Side-chain swaps in a minibinder for an XRE family transcriptional regulator

The starting design was a helical minibinder of 84 residues, set against an XRE family transcriptional regulator from Burkholderiales.

Target sequence: MATPPGRRLVESTHPGNPPPVEIKAARVRAGISQAAAAKLIYKTTRAWELWEGGKRRMDPAFWDLFLIRIAGKAASGFCA

Starting design: MSEEERKKVKEIIKKALRSGNRELFLELLDRYDLGDILEALLEAAIEEGDEEGAEKLVRGFPEDLIRVFRINFRKRKRRKLEKS

Predicted structure:
Amino acid sequence: MATPPGRRLVESTHPGNPPPVEIKAARVRAGISQAAAAKLIYKTTRAWELWEGGKRRMDPAFWDLFLIRIAGKAASGFCA
Amino acid sequence: MSEEERKKVKEIIKKALRSGNRELFLELLDRYDLGDILEALLEAAIEEGDEEGAEKLVRGFPEDLIRVFRINFRKRKRRKLEKS
């Protein structure tokens, strides 16, 4: 089962919420904890845990904000 | 934040939108996570049809946050119109 490389820019606005595997993959790639990730977008660690566990849907607004902010960190922290 | 708290926060935000009371809105930041408040603001602004009022309430917030809010407000407004 292939996950498409990169984002689907042709459809930059998702009709639904990002899936939990995508949320976790982005966080792990950025090299940050769930607590640090949640703080980037003004949410609690518990909220993040629920998103990665699939128990709550992550609002696309917070997904967009998260991606913008980790893109900046990834550029400055090329350790991986 | 519980669903009951979210509804209460949304009602307070609607009051802030209608009166232009930014201080009332900002007081929520002392009690609730900013993310939860912004989610409620987005819902309230859609229900009131008041994008401009909502942007006034978040004036001075980080620009990437405001931009993301604006984009997602317009996405949700478009979907709401499709249901009518």
């Amino acid at each position: 089962m292939a996950t498409p490389p990169g984002r689907r820019l042709v459809e930059s606005t998702h009709p639904g919420n990002p899936p939990p595997v995508e949320i976790k993959a982005a966080r792990v790639r950025a090299g940050i904890s769930q607590a640090a990730a949640a703080k980037l977008i003004y949410k609690t660690t518990r909220a993040w845990e629920l998103w990665e566990g699939g128990k709550r849907r992550m609002d696309p607004a917070f997904w967009d904000l998260f991606l913008i902010r980790i893109a900046g960190k990834a550029a400055s922290g090329f350790c991986a | 934040m519980s669903e009951e708290e979210r509804k209460k926060v949304k009602e307070i935000i609607k009051k802030a939108l209608r009166s232009g009371n930014r201080e009332l809105f900002l007081e929520l930041l002392d009690r609730y996570d900013l993310g939860d408040i912004l989610e409620a603001l987005l819902e309230a602004a859609i229900e009131e049809g008041d994008e401009e009022g909502a942007e006034k309430l978040v004036r001075g917030f980080p620009e990437d946050l405001i931009r993301v809010f604006r984009i997602n407000f317009r996405k949700r407004k478009r979907r709401k119109l499709e249901k009518s």

All structures and outcomes described here were computed from models of the interface, not measured.

On binder helix 3, L34 lay against target Y42, G35 made a backbone hydrogen bond to that tyrosine, and D36 and E39 formed salt bridges with target K43. On helix 5, binder L65 also met target Y42, while V68 rested on target A61, D64 and L65, with N72 alongside. Binder D64, K75 and R76 paired with target R69, D64 and D59, respectively. Both chains had a D64 and an L65, but swaps always refer to the binder. Each trial was made on, and compared with, the best design so far, called the template.

Trial 1. The swaps were E39Q/N72Q. E39 had touched target F62 and paired with K43, close to the acidic D59; N72 had touched target A61 and hydrogen-bonded to target D64. The variant came out ahead in the prediction and became the template. Q39 kept only the F62 contact, while Q72 retained both partners and also reached target P60. Relief of repulsion from D59, the longer reach at position 72, or both may have outweighed the lost salt bridge.

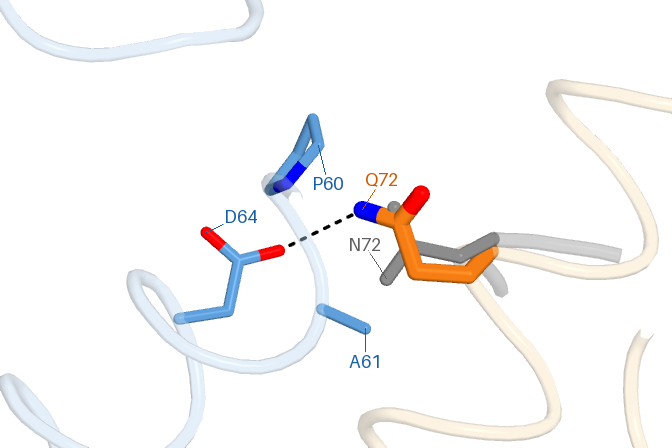
N72Q, with the old side chain gray, the new one orange, and target P60, A61 and D64 blue. Here and below, any dashes link polar atoms that lie close in one sampled model; the text goes by what most predictions agree on, which may be fewer bonds.

Trial 2. E43H replaced a helix 3 glutamate that had no lasting contact with the target. The swap was predicted to be helpful and was carried forward. H43 grazed target D59, and binder Q39 now settled against that aspartate too. Removing a negative charge near D59 probably made the approach easier.

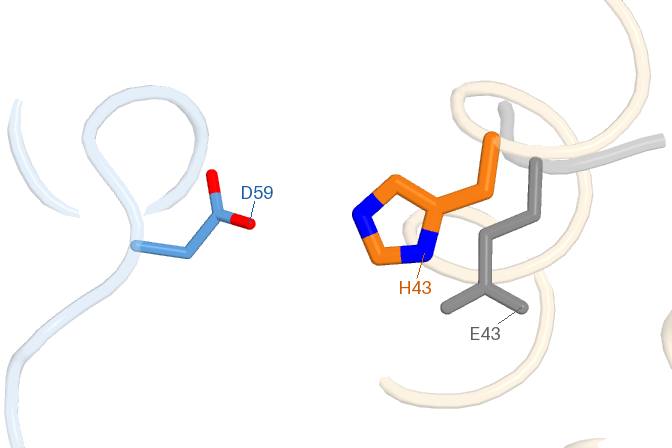
E43H beside target D59.

Trial 3. R76K changed the helix 5 arginine paired with target D59. This design was predicted to bind worse and was set aside. The lysine found no regular partner, although binder D64 gained contact with target R69. Positive charge alone seemed insufficient, perhaps because the salt bridge depended on arginine's reach and broad guanidinium group.

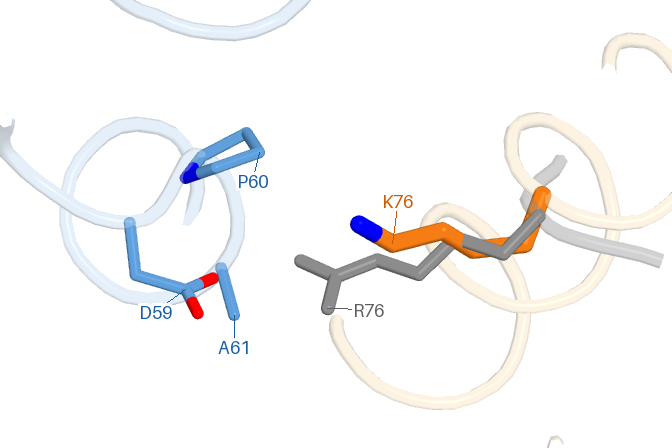
R76K with target D59, P60 and A61.

Trial 4. L34F/D64E altered the leucine against target Y42 and the aspartate paired with target R69. The pair came out far behind in the prediction, leaving the template unchanged. The binder could not be placed reliably, so its new contacts were unknown. Both side chains had grown, and either might have crowded its site.

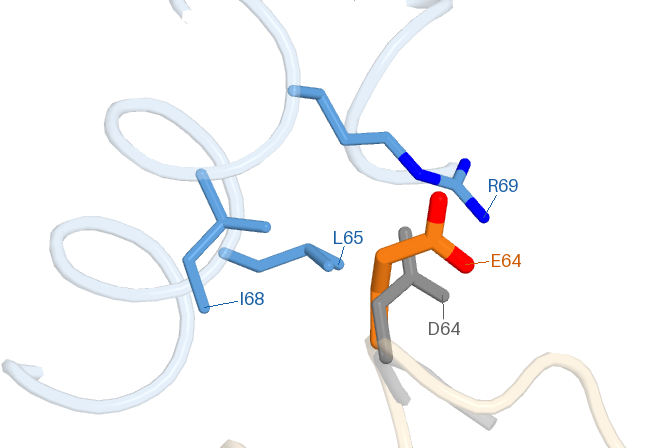
Binder D64E with target L65, I68 and R69.

Trial 5. I71H exchanged a helix 5 isoleucine that lightly brushed target D64. It was predicted to be harmless but brought no gain and was not kept. Histidine made the same faint contact, suggesting that this position contributed little to the interface.

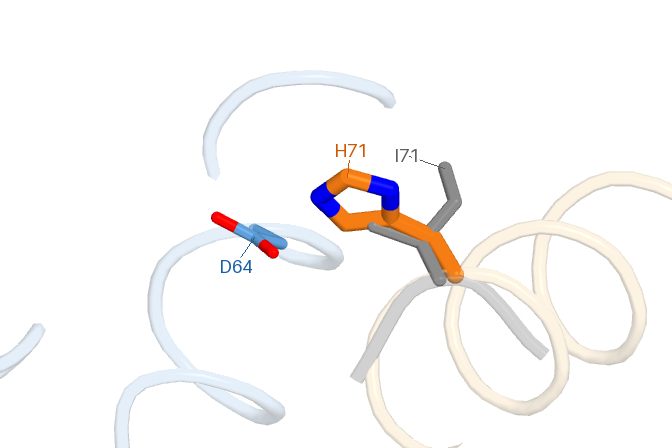
I71H next to target D64.

Trial 6. D33L/L42E changed a loop aspartate at the fringe of target Y42 and T44, and a helix 3 leucine just touching target A61. Predicted binding was much worse, and neither swap was retained. No dependable arrangement of the complex emerged. A charge at binder position 42 may have disturbed hydrophobic packing, or the loop may have needed its aspartate.

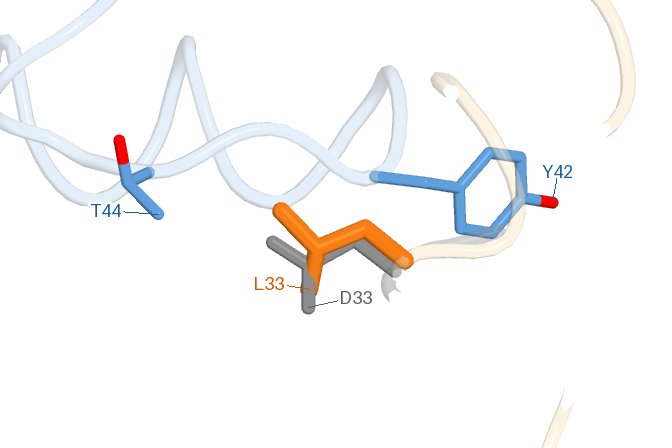
D33L near target Y42 and T44, with the variant overlaid on the template's pose.

Trial 7. L17I/L38F replaced leucines in helices 1 and 3, neither in regular contact with the target. The variant came out far ahead in the prediction, and both swaps entered the template. I17 remained off the interface, F38 just reached target A61, and binder D64 added close contact to its salt bridge with target R69. These small changes hardly explained so large a gain. Better packing within the binder was a possibility, but neither swap could be credited alone.

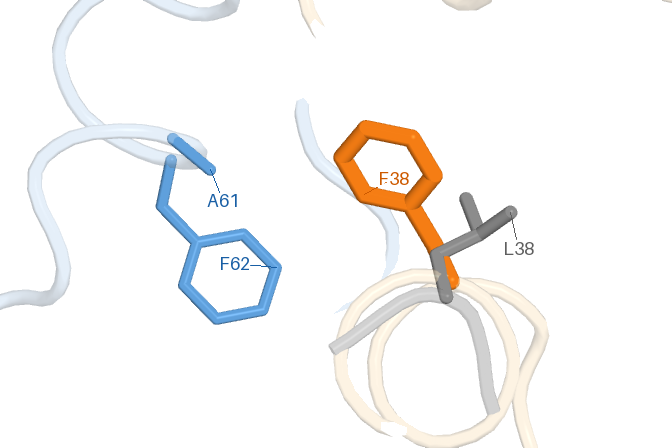
L38F with target A61 and F62.

Trial 8. In D64W/R76N, the old aspartate had touched target L65 and paired with target R69, and the old arginine had paired with target D59. The combination was predicted to be very harmful and was dropped. The binder's position became uncertain, plausibly because helix 5 had given up two salt bridges while taking on a bulky tryptophan.

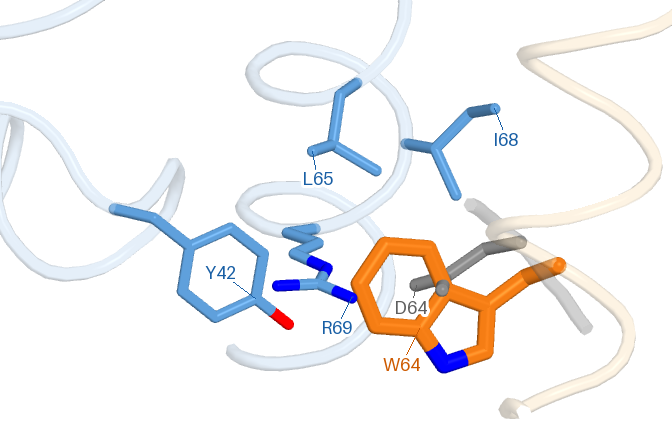
Binder D64W with target Y42, L65, I68 and R69, superimposed on the template's pose.

Trial 9. L34M put methionine in place of the leucine against target Y42. The prediction came out about level, so leucine stayed. M34 preserved the contact, and elsewhere binder R79 gained a hydrogen bond to the backbone of target P15. A flexible nonpolar chain of similar size apparently served the tyrosine equally well.

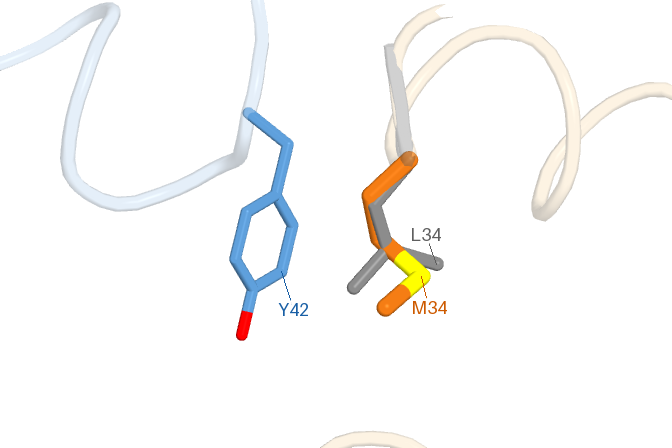
L34M against target Y42.

Trial 10. L42F/R67I changed two residues at the margin of the interface, which had skimmed target A61 and I68, respectively. The variant was predicted to bind far worse, and the template stood. There was no trustworthy placement from which to read contacts. Binder L42 had also been replaced in trial 6, hinting at a structural role, though it was never changed alone.

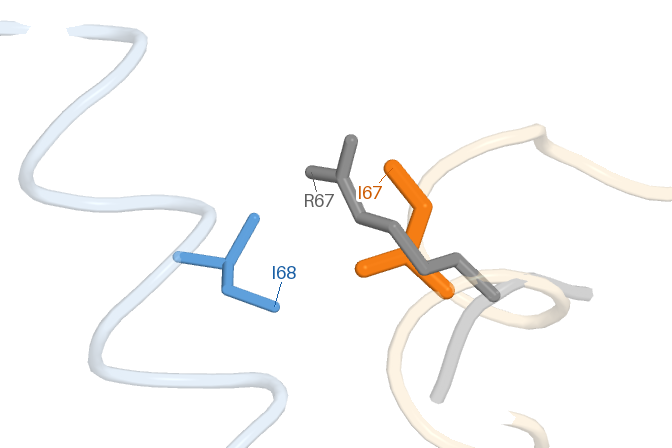
R67I beside target I68.

Trial 11. E3D/L34M shortened a helix 1 glutamate with no target partner and again replaced the leucine on target Y42. Together the swaps were predicted to be harmless, without an advantage, and neither was adopted. D3 stayed clear of the target and M34 lay on the tyrosine, consistent with the tolerance seen in trial 9.

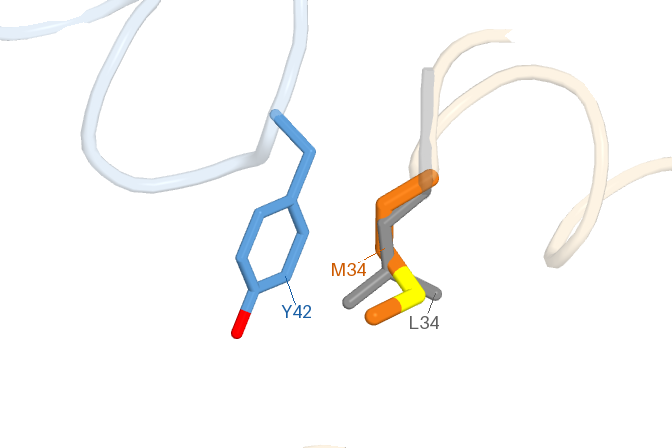
L34M with target Y42.

Trial 12. L65Y/R76S replaced the leucine resting on target Y42 and L65, along with the arginine bridging to target D59. In the prediction this design fell far behind, and it was discarded. How it would sit was unresolved. Serine could not supply the salt bridge, and tyrosine may have been too large or polar for the leucine's place.

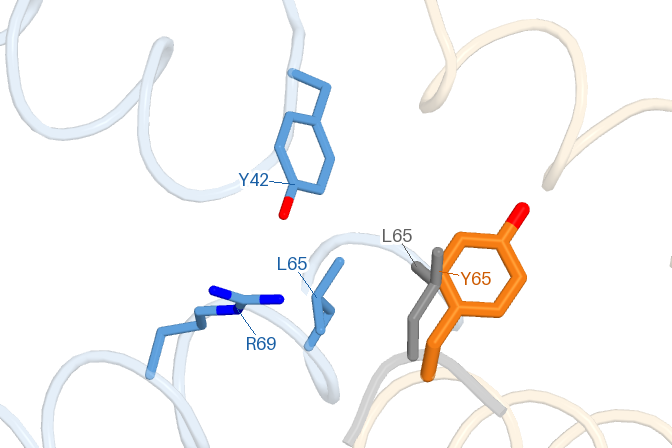
Binder L65Y among target Y42, L65 and R69.

Trial 13. L34I/L65I converted both leucines touching target Y42, the second of which also met target L65. The swaps were predicted to be strongly harmful and were not kept. Yet the isoleucines touched the same target residues, so the contacts did not explain the loss. Isoleucine branches closer to the backbone than leucine, and its shape may have fitted poorly at one or both sites.

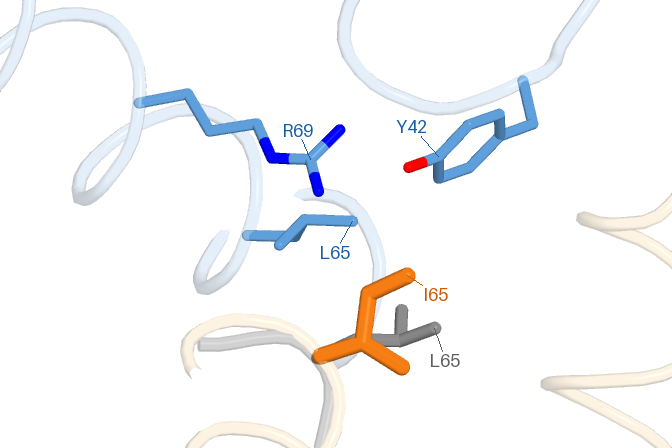
Binder L65I with target Y42, L65 and R69.

Trial 14. L34A/L65V put smaller residues in place of those same leucines on the target's Y42 and L65 patch. The design was predicted to bind about as well as the template, which remained in place. A34 and V65 retained the leucines' partners. Since valine also branches near the backbone, such branching at position 65 could not by itself account for trial 13. Isoleucine at 34, or its extra bulk over valine at 65, seemed a likelier cause.

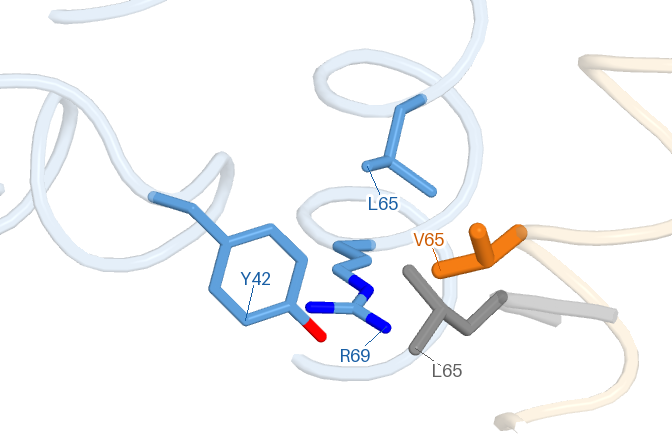
Binder L65V with target Y42, L65 and R69.

Trial 15. R67H/R76E changed two helix 5 arginines, one grazing target I68 and the other paired with target D59. The variant came out far behind in the prediction and went no further. H67 kept the light contact, but E76 had no lasting partner. The lost salt bridge, with a negative charge now near D59, was the likelier cause, although R67H might have contributed.

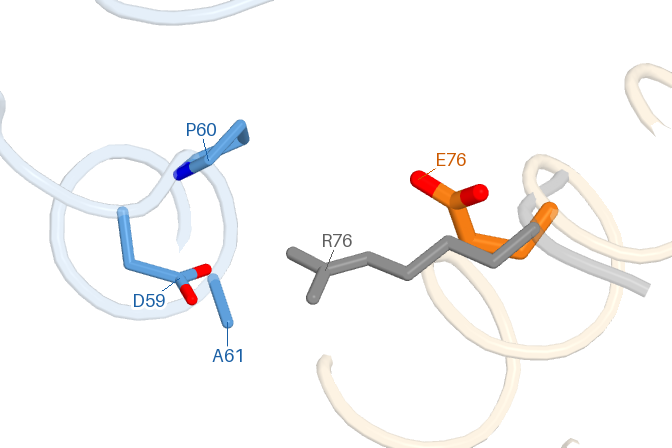
R76E with target D59, P60 and A61.

Trial 16. F38Y/R76G altered the phenylalanine at the edge of target A61 and the arginine bridging to target D59. Much worse binding was predicted, so the template was retained. Y38 brushed target A61 and F62, G76 made no sustained contact, and binder L65 lost touch with target L65. Glycine may have loosened helix 5 besides removing the salt bridge, but the effect of the added hydroxyl at 38 could not be separated.

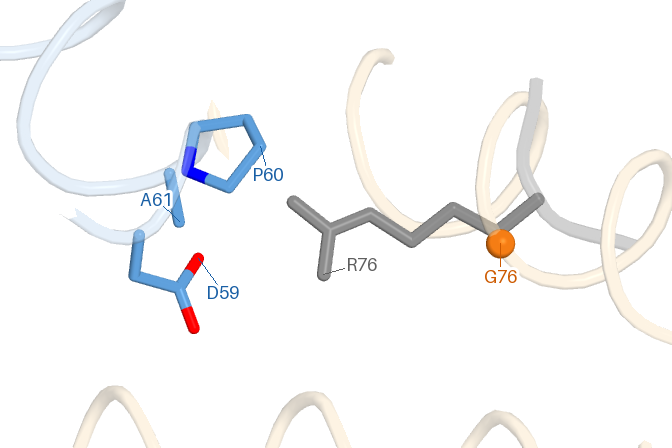
R76G near target D59, P60 and A61.

Trial 17. P62W/Q72F replaced a loop proline lightly touching target Y42 and R69, and the glutamine that met target P60 and A61 and hydrogen-bonded to target D64. The pair was predicted to be very harmful and was rejected. The model gave no convincing position for the binder. Phenylalanine could not make the glutamine's hydrogen bond, and tryptophan may have reshaped the loop; either could have been responsible.

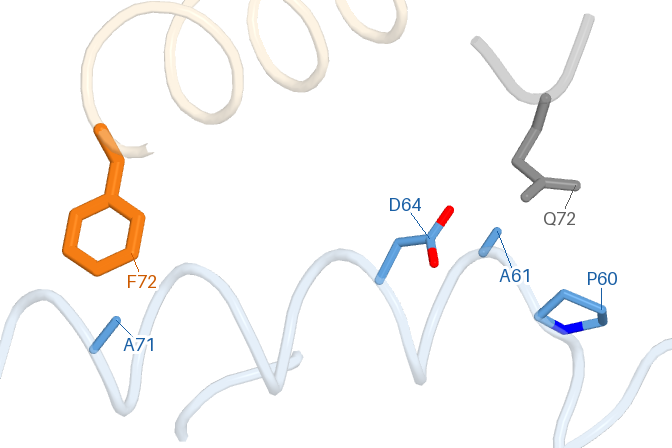
Q72F with target P60, A61, D64 and A71, overlaid on the template's pose.

Trial 18. H43N exchanged the histidine that grazed target D59. The prediction was essentially unchanged, and histidine stayed. N43 made no persistent contact, which suggested that the gain in trial 2 owed more to removing glutamate than to adding histidine.

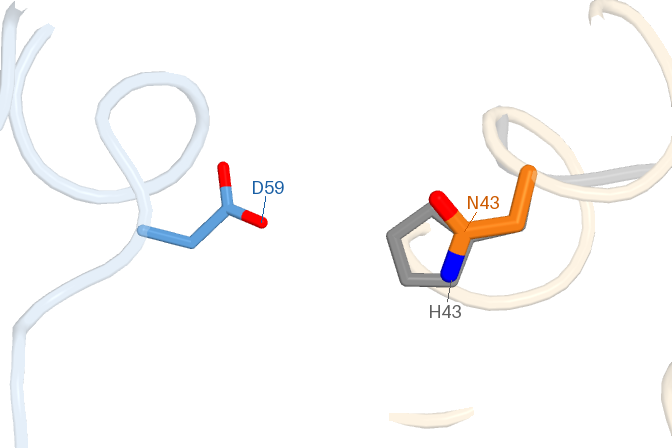
H43N beside target D59.

The best design overall came from trial 7. It carried L17I/L38F/E39Q/E43H/N72Q and was predicted to bind far better than the start, with a confidently modelled interface.

Final design: MSEEERKKVKEIIKKAIRSGNRELFLELLDRYDLGDIFQALLHAAIEEGDEEGAEKLVRGFPEDLIRVFRIQFRKRKRRKLEKS

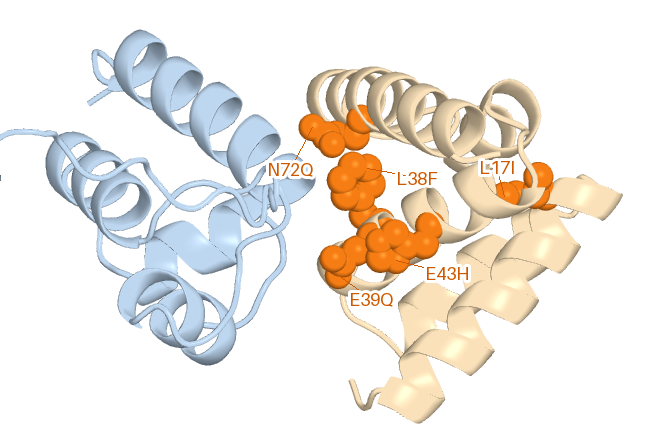
The final complex, with the target pale blue, the binder pale orange, and side chains differing from the start as orange spheres.

For this target, the predictions favored a nonpolar center flanked by matched charges. Binder L34, L65 and V68 covered target Y42, A61 and L65, supported by the backbone hydrogen bond from G35. Positions 34 and 65 suited modest nonpolar side chains: methionine at 34 and the alanine and valine pair were tolerated, whereas paired isoleucines and combinations placing an aromatic ring at either site were not. Binder aspartates at 36 and 64 met target K43 and R69. Arginine at 76 met target D59, and every variant lacking it fell behind, even with lysine.

Elsewhere, the predictions favored neutral polar residues over glutamate at binder positions 39 and 43, with Q39 hydrogen-bonding to target D59 in the final model. Glutamine at 72 combined contact with target P60 and A61 and a hydrogen bond to target D64. Binder I17 and F38 were favored as a pair despite little direct contact. The changes to avoid were losing R76, placing acids near target D59 and, less certainly because they came only in combinations, replacing binder L42 or D64 or adding large rings at positions 62 and 72.